# Substitutions in a minibinder against a Bacillus C2 domain-containing protein

The target is a C2 domain-containing protein from Bacillus.

Target sequence: MDFIAYNRAHLNNRRIRKLDDKVMVFVVPSIVQVGIVRTELRFPYEGELIDAYVTCGTMGESKTCIDIERCSQSSYDTTPIWNSILADELVIDGKSKSNRTSSTPYSFKPSQLAVNRDDHFRINIKEVGKGVKDITVELVIELALEE

Starting binder: SLFDLRSPEFRAFLRRALRGLRDRIRRFFAGEPFDEEIREFRRYGIRVDINRDRGRVRFTLPDGRVHNVNVN

In silico complex, binder last:
């Protein structure tokens, strides 16, 4: 084993362990329908949106379009108001397994990058490709580091 | 001047530029130059912000939309 390669692996493990990215996972099993998915997940920390990713278990014949919405804790406690975090939605092309192998890139709204403690998130399915099944959405949030 | 972010030409550029971008960024962080790609993005009004410590490159479109590439 190369001494340099061994040391790089150990250093990379320490950096990975110090990076505090968290992934929120939404699963929409079986048949997928247009509309709000009623899973409403709380993110209990302050952070920043850094990535979004969607896959399907069964490919559709046409595209599937997915939005992600946020609601603050204070709004959630009173009258929930949900706002999209995406300027361009997550798209899975027909006959594709993910947005990364699809032709249309997503984007975040610049005003929505900051994540506040106890923000809630949900999926809003905007378009469903015929036959698509088993959608998984990942939302990656980098935690705010304490000084 | 403002870019037409809905134009077929701009969308075609984005699709080409973002294809394989994750692997390209990995090569950049491994020491391969990225200057030509940055110039091409800047020609379309896209700002490129590099964060090596977090393994992230942020692309900000002319209207402020953000696309991140993370290679951790």
């Amino acid at each position: 084993m190369d001494f340099i390669a061994y040391n790089r692996a150990h250093l990379n493990n320490r950096r990975i362990r110090k990076l505090d990215d968290k992934v929120m996972v939404f699963v929409v099993p079986s048949i997928v329908q247009v509309g709000i998915v009623r899973t409403e997940l709380r993110f209990p920390y302050e952070g920043e949106l850094i990535d979004a990713y969607v896959t399907c278990g069964t490919m559709g014949e046409s595209k599937t379009c997915i939005d992600i919405e946020r609601c603050s804790q204070s709004s959630y406690d009173t009258t929930p108001i949900w706002n999209s975090i995406l300027a361009d939605e997550l798209v899975i092309d027909g006959k594709s397994k993910s947005n990364r192998t699809s032709s249309t890139p997503y984007s975040f709204k610049p005003s929505q990058l900051a994540v506040n403690r106890d923000d809630h998130f949900r999926i809003n399915i905007k378009e469903v490709g015929k036959g698509v099944k088993d959608i998984t959405v990942e939302l990656v949030i980098e935690l705010a580091l304490e000084e | 001047s403002l870019f037409d972010l809905r134009s077929p030409e701009f969308r075609a550029f984005l699709r080409r530029a973002l294809r394989g971008l994750r692997d390209r960024i990995r090569r950049f962080f491994a020491g391969e130059p990225f200057d030509e790609e940055i110039r091409e993005f800047r020609r379309y009004g896209i700002r490129v912000d590099i964060n090596r410590d977090r393994g992230r490159v942020r692309f900000t479109l002319p209207d402020g939309r953000v696309h991140n590439v993370n290679v951790n």

Every structure and binding outcome here is a computed prediction, and none comes from a measurement.

## R15T

What does R15T do in the binder's first helix? Predicted binding is essentially unchanged. Neither version settles convincingly on the target, so there are no reliable contacts to compare. The starting design remains the baseline.

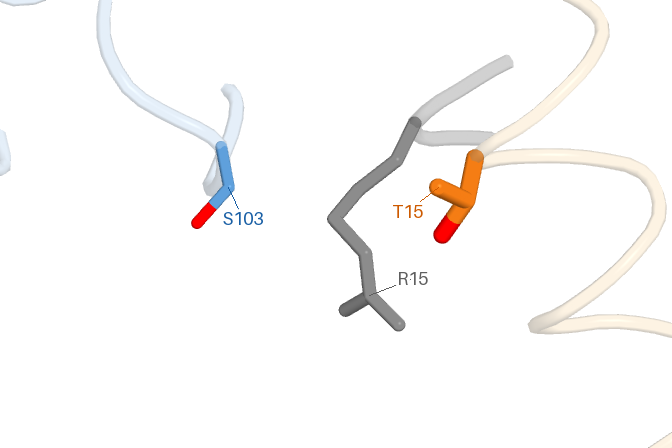
R15T is shown near target S103, with the old side chain gray, the new one orange and target residues blue. Throughout, dashed lines are the polar contacts of just the one model drawn; some don't hold up in repeat predictions, and the text doesn't count them.

## R65E

How does R65E, a charge reversal in the binder's third strand, fare? It is predicted to impair binding. With the binder's placement uncertain before and after, contacts cannot say why. The baseline stays.

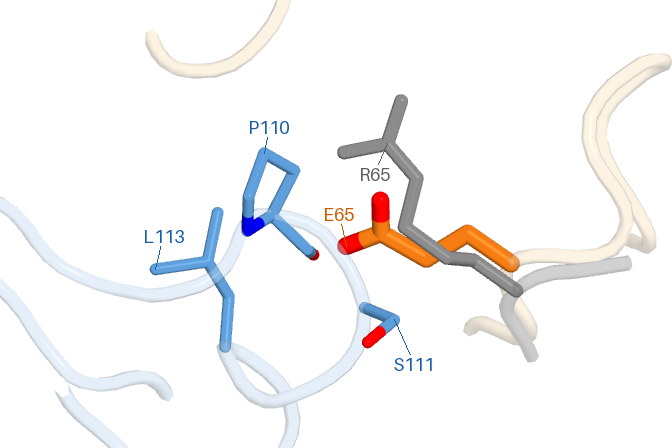
R65E is shown with target P110, S111 and L113, the old binder overlaid on the new pose.

## R58N and V66Q

What follows from R58N in the binder's second strand with V66Q in its third? The pair is computed to be unfavorable and is dropped. There is still no dependable binding geometry, and neither substitution can be singled out.

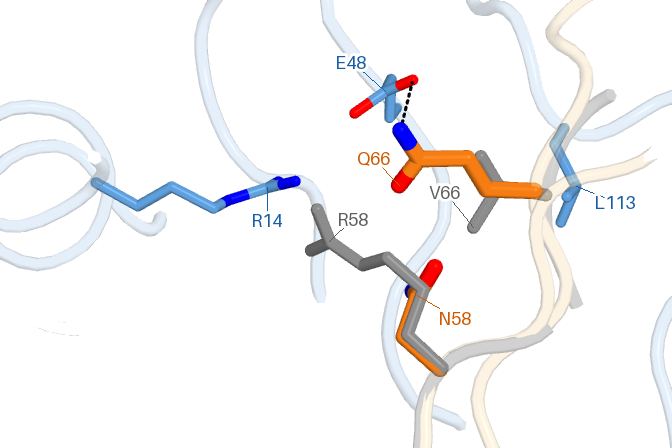
R58N and V66Q are shown with target R14, E48 and L113, the old binder overlaid on the new pose.

## L18V

Does L18V, in the binder's first helix, alter the picture? Yes, the modelled interaction gets stronger. The binder now has a credible placement, with V18 resting against P105 in a target loop. A compact hydrocarbon side chain plausibly suits the nonpolar proline ring. This mutant becomes the baseline.

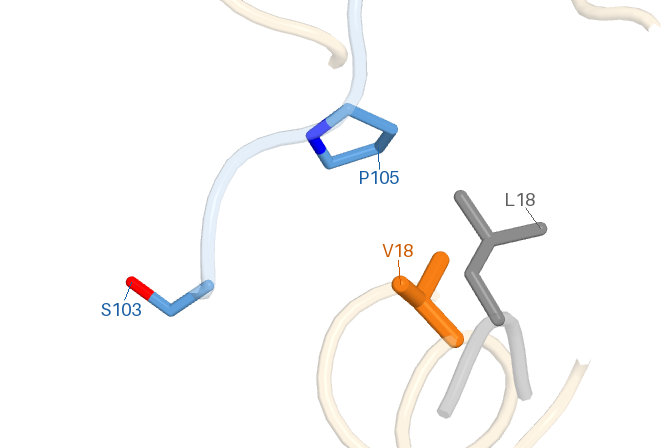
L18V is shown with target S103 and P105.

## F3D and V18A

What if F3D, in the binder's N-terminal loop, is combined with V18A? Little change in binding is predicted. Position 3 makes no lasting contact as either residue, and the smaller A18 loses the contact with target P105. That contact alone may therefore not explain the earlier gain, though F3D could mask a loss. The baseline keeps F3 and V18.

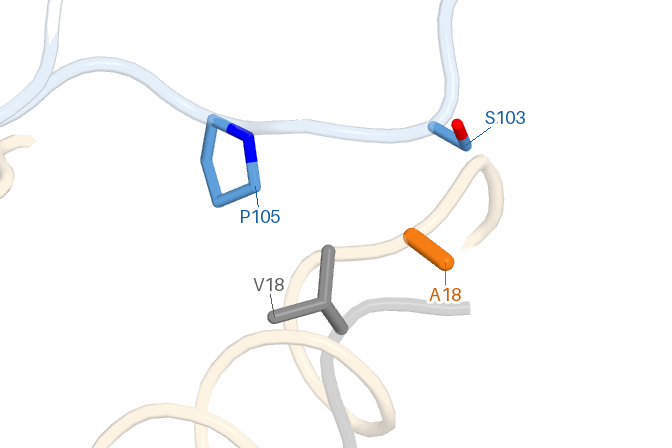
V18A is shown with target S103 and P105.

## R54F

How does R54F play out in a binder loop? It is expected to hurt. R54 forms salt bridges with target D21 and E142 and lies against L19 and E142, whereas F54 sits against target R17 and D20. Binder D53 gains a salt bridge to target R17, but this apparently cannot make up for removing a positive charge from an acidic patch. R54 stays.

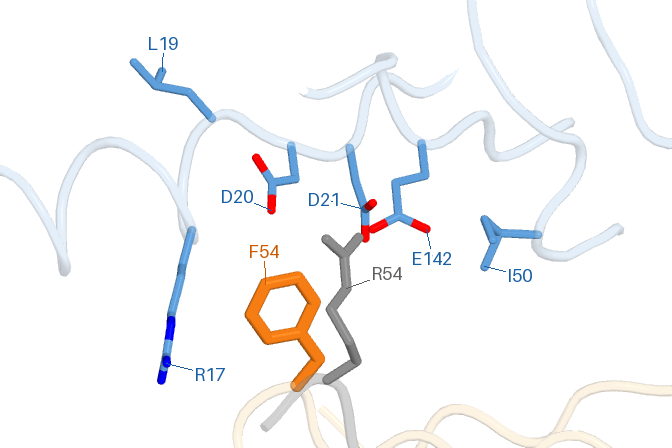
R54F is shown with target R17, L19, D20, D21 and E142.

## S1P and L2K

Do S1P and L2K matter at the binder's N-terminus? The predicted effect is negligible. Neither position engages the target consistently before or after, which fits the result. The baseline is unchanged.

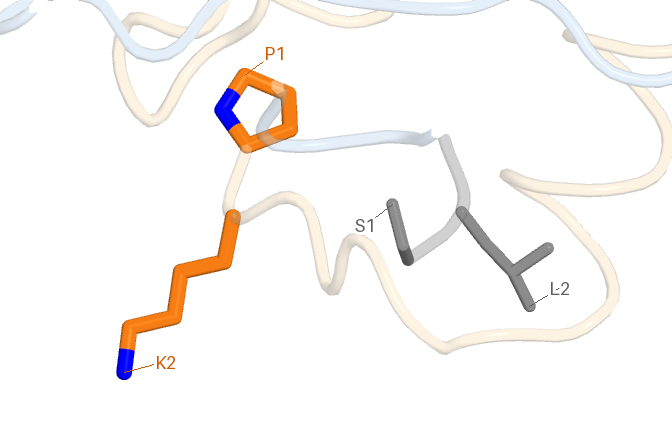
S1P and L2K are shown with the old binder overlaid on the new pose and no target residue close enough to draw.

## R22Y

What comes of R22Y in the binder's second helix? It is predicted to improve binding greatly. R22 presses against target R100, bringing two positive charges together. Y22 keeps the contact with a neutral aromatic ring, a good general partner for arginine, so relief of repulsion is a likely part of the gain. The new baseline carries V18 and Y22.

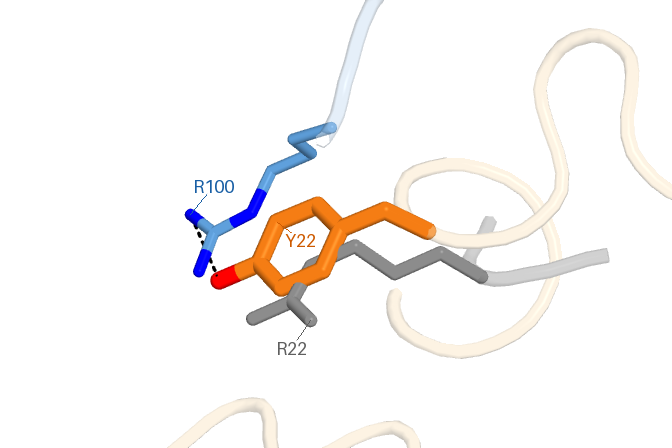
R22Y is shown with target R100.

## V18I and Y22I

What happens with isoleucine at both helical sites, V18I and Y22I? The modelled interaction gets much weaker. In the baseline, V18 meets target S103 and P105 while Y22 meets target R100, but the mutant cannot be placed reliably. Losing the ring beside R100 may contribute, although the two substitutions cannot be separated. Both are discarded.

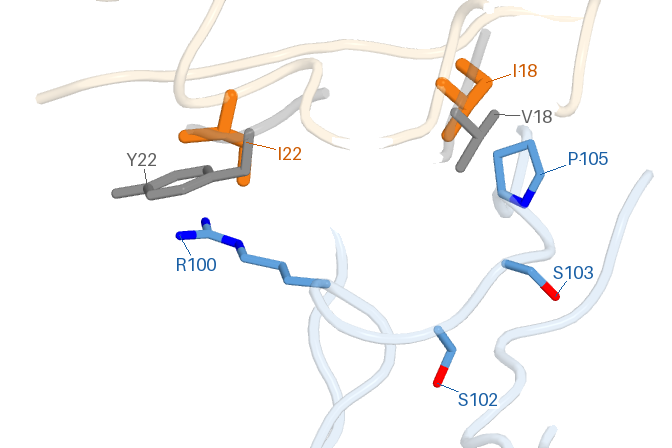
V18I and Y22I are shown with target R100, S102, S103 and P105.

## V18Y and R42A

What is the result of V18Y together with R42A, in the binder's third helix? The pair is computed to be strongly favorable. V18 reaches only target S103 and P105, while Y18 lies along S102, S103, T104 and P105 and hydrogen bonds to the backbone of N99. A broad ring with a polar tip seems well matched to this loop. Position 42 has no persistent contact either way, making Y18 the likelier cause, though it is not tested alone. Both substitutions enter the baseline.

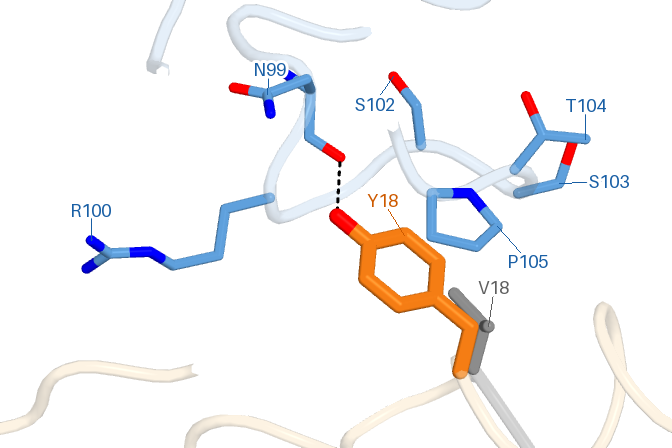
V18Y is shown with target N99, R100 and S102 through P105.

## Y22R and N70I

How does the binder respond to Y22R with N70I, in its third strand? The predicted effect is strongly negative. R22 again puts a positive charge beside target R100. I70 touches target I50 and D51 but cannot make the hydrogen bond that N70 makes to D51. Elsewhere, binder Y18 loses target S102, and binder R56 loses both its D21 salt bridge and its I50 contact.

The earlier R22Y result implicates the arginine, while the share due to N70I is unknown. The baseline stands.

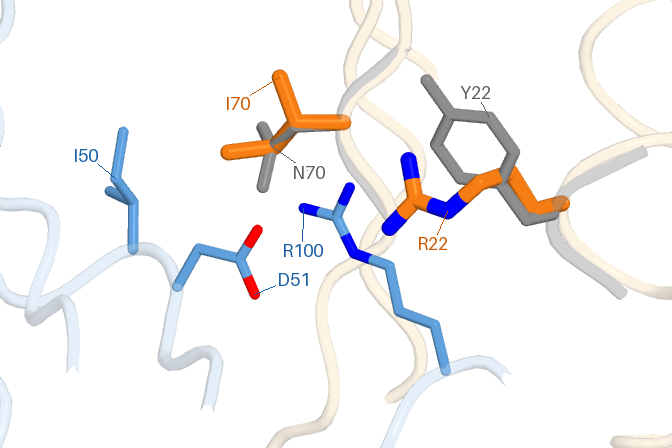
Y22R and N70I are shown with target I50, D51 and R100.

## R54Y

What does R54Y do in the binder's loop? Binding is predicted to weaken. In this baseline, R54 forms salt bridges with target D20 and E142, while Y54 only grazes target K18, E142 and L145. As with phenylalanine, an uncharged ring seems a poor replacement for arginine among carboxylates. R54 is retained.

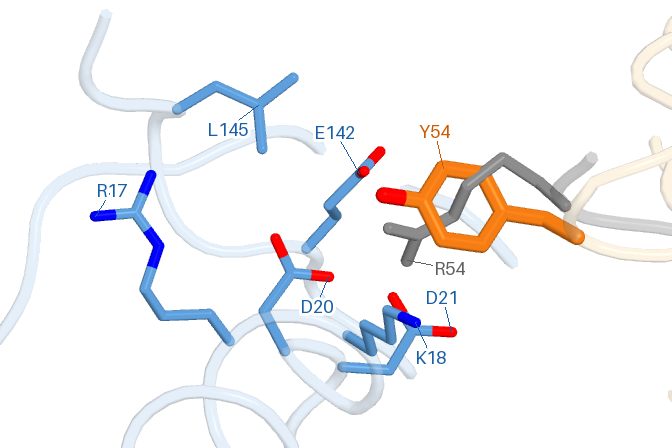
R54Y is shown with target K18, D20, D21, E142 and L145.

## V66Q

What about V66Q on its own, in the binder's third strand? It is computed to be about neutral. Valine and glutamine make the same main-chain hydrogen bond to the backbone of target F108, an interaction that needs no particular side-chain group. V66 stays in the baseline.

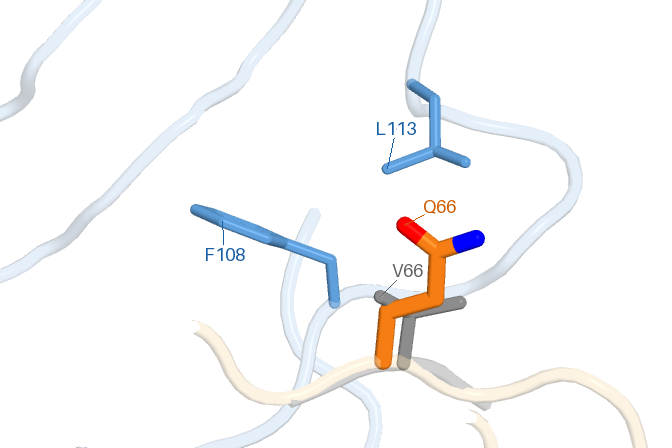
V66Q is shown with target F108 and L113.

## N68Q

Does N68Q, one methylene longer in the same strand, make a difference? It is predicted to impair binding. Both residues touch target I50, hydrogen bond to its backbone, and use their own backbone to bond with target Y106. However, binder N70 loses its hydrogen bond to target D51, suggesting that the extra length disturbs the neighboring fit. N68 is kept.

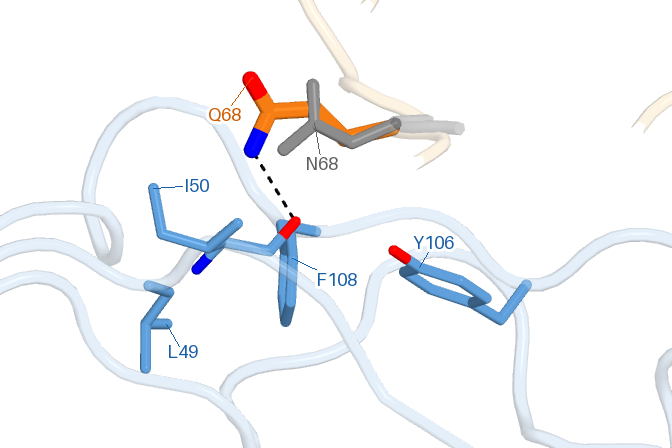
N68Q is shown with target L49, I50, Y106 and F108.

## Y22D and V66P

What do Y22D and V66P do together? They are expected to hurt badly. The baseline's Y22 contact with target R100 and V66 backbone bond to target F108 give way to an uncertain placement of the whole binder.

Proline lacks a backbone NH and tends to disrupt strands, which could explain why it differs from the tolerated glutamine. Aspartate complements the charge of R100 but removes the aromatic ring. Either could be responsible, and neither is kept.

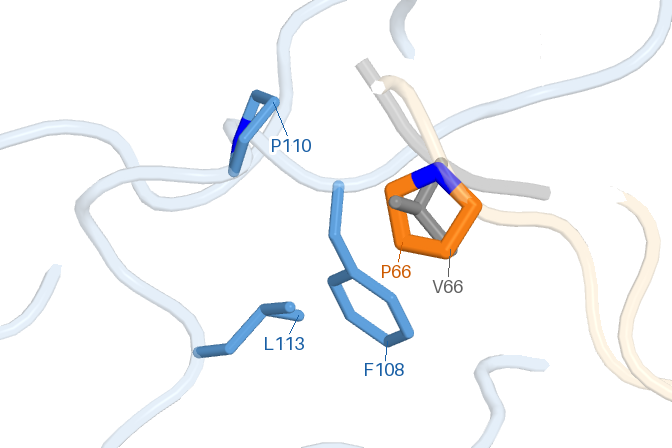
V66P is shown with target F108, P110 and L113.

## R56P

What is the effect of R56P in the binder's second strand? It is computed to be highly unfavorable. R56 forms salt bridges with target D21 and E142 and leans on I50, whereas the mutant has no trustworthy bound position. Proline removes the charge and may also distort the strand. The baseline holds.

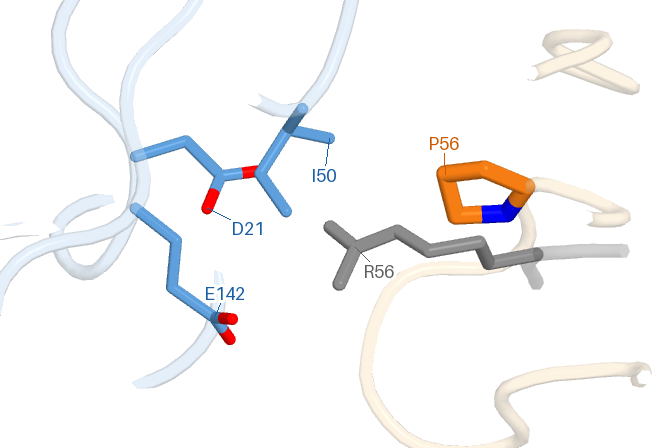
R56P is shown with target D21, I50 and E142, the mutant overlaid on the baseline's pose.

## R54N and N72L

How do R54N and the C-terminal N72L work out? The modelled interaction becomes far weaker. The R54 salt bridges to target D20 and E142 disappear, and N54 finds no lasting partner. Position 72 stays out of regular contact as either residue. Binder Y22 gains a hydrogen bond to target R100, while binder H67 loses its contact with target P105.

Losing the charge at 54 fits both earlier results there, though N72L may contribute. The pair is not adopted.

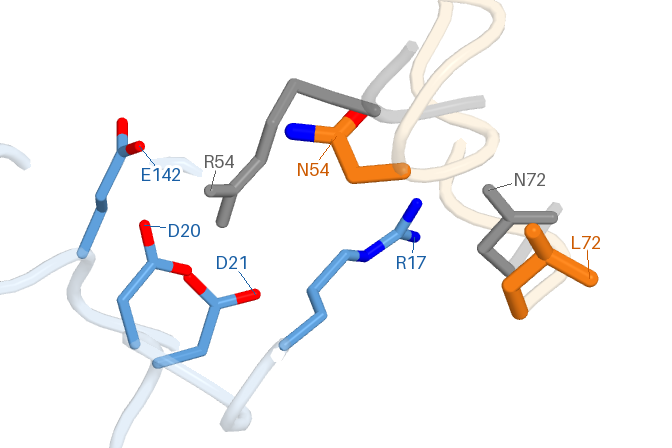
R54N and N72L are shown with target R17, D20, D21 and E142.

## The resulting design

The best design overall is the V18Y and R42A mutant, which differs from the start by L18Y, R22Y and R42A. It is predicted to bind far better than the starting binder, with a confidently modelled interface.

Final binder: SLFDLRSPEFRAFLRRAYRGLYDRIRRFFAGEPFDEEIREFARYGIRVDINRDRGRVRFTLPDGRVHNVNVN

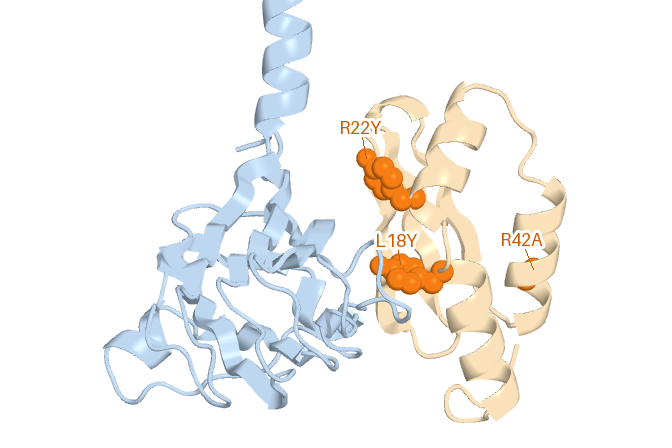
The final complex is shown with the target pale blue, the binder pale orange and side chains that differ from the start as orange spheres.

## What this target wants from a binder

Along the target loop from N99 to P105, the predictions favor tyrosines at binder positions 18 and 22. Y18 covers S102 through P105 and bonds to the N99 backbone, while Y22 offers R100 a neutral ring.

Facing the target's acidic residues, they favor arginines: R54 for D20 and E142, and R56 for D21 and E142. Binder R58 and R65 also form salt bridges, with target E48 and D88 respectively, but are altered only before the binder has a reliable placement.

In the binder's third strand, they favor an intact backbone and short polar side chains. Position 66 bonds to the target's F108 backbone as valine or glutamine. The untested H67 contacts target P105 and Y106, and N68 and N70 hydrogen bond to the target's I50 backbone and D51 respectively.

The predictions argue against a positive charge at 22, uncharged replacements at 54, a longer side chain at 68, and proline at 56 and probably 66. The substitutions tried at the binder's N-terminus offer no computed gain.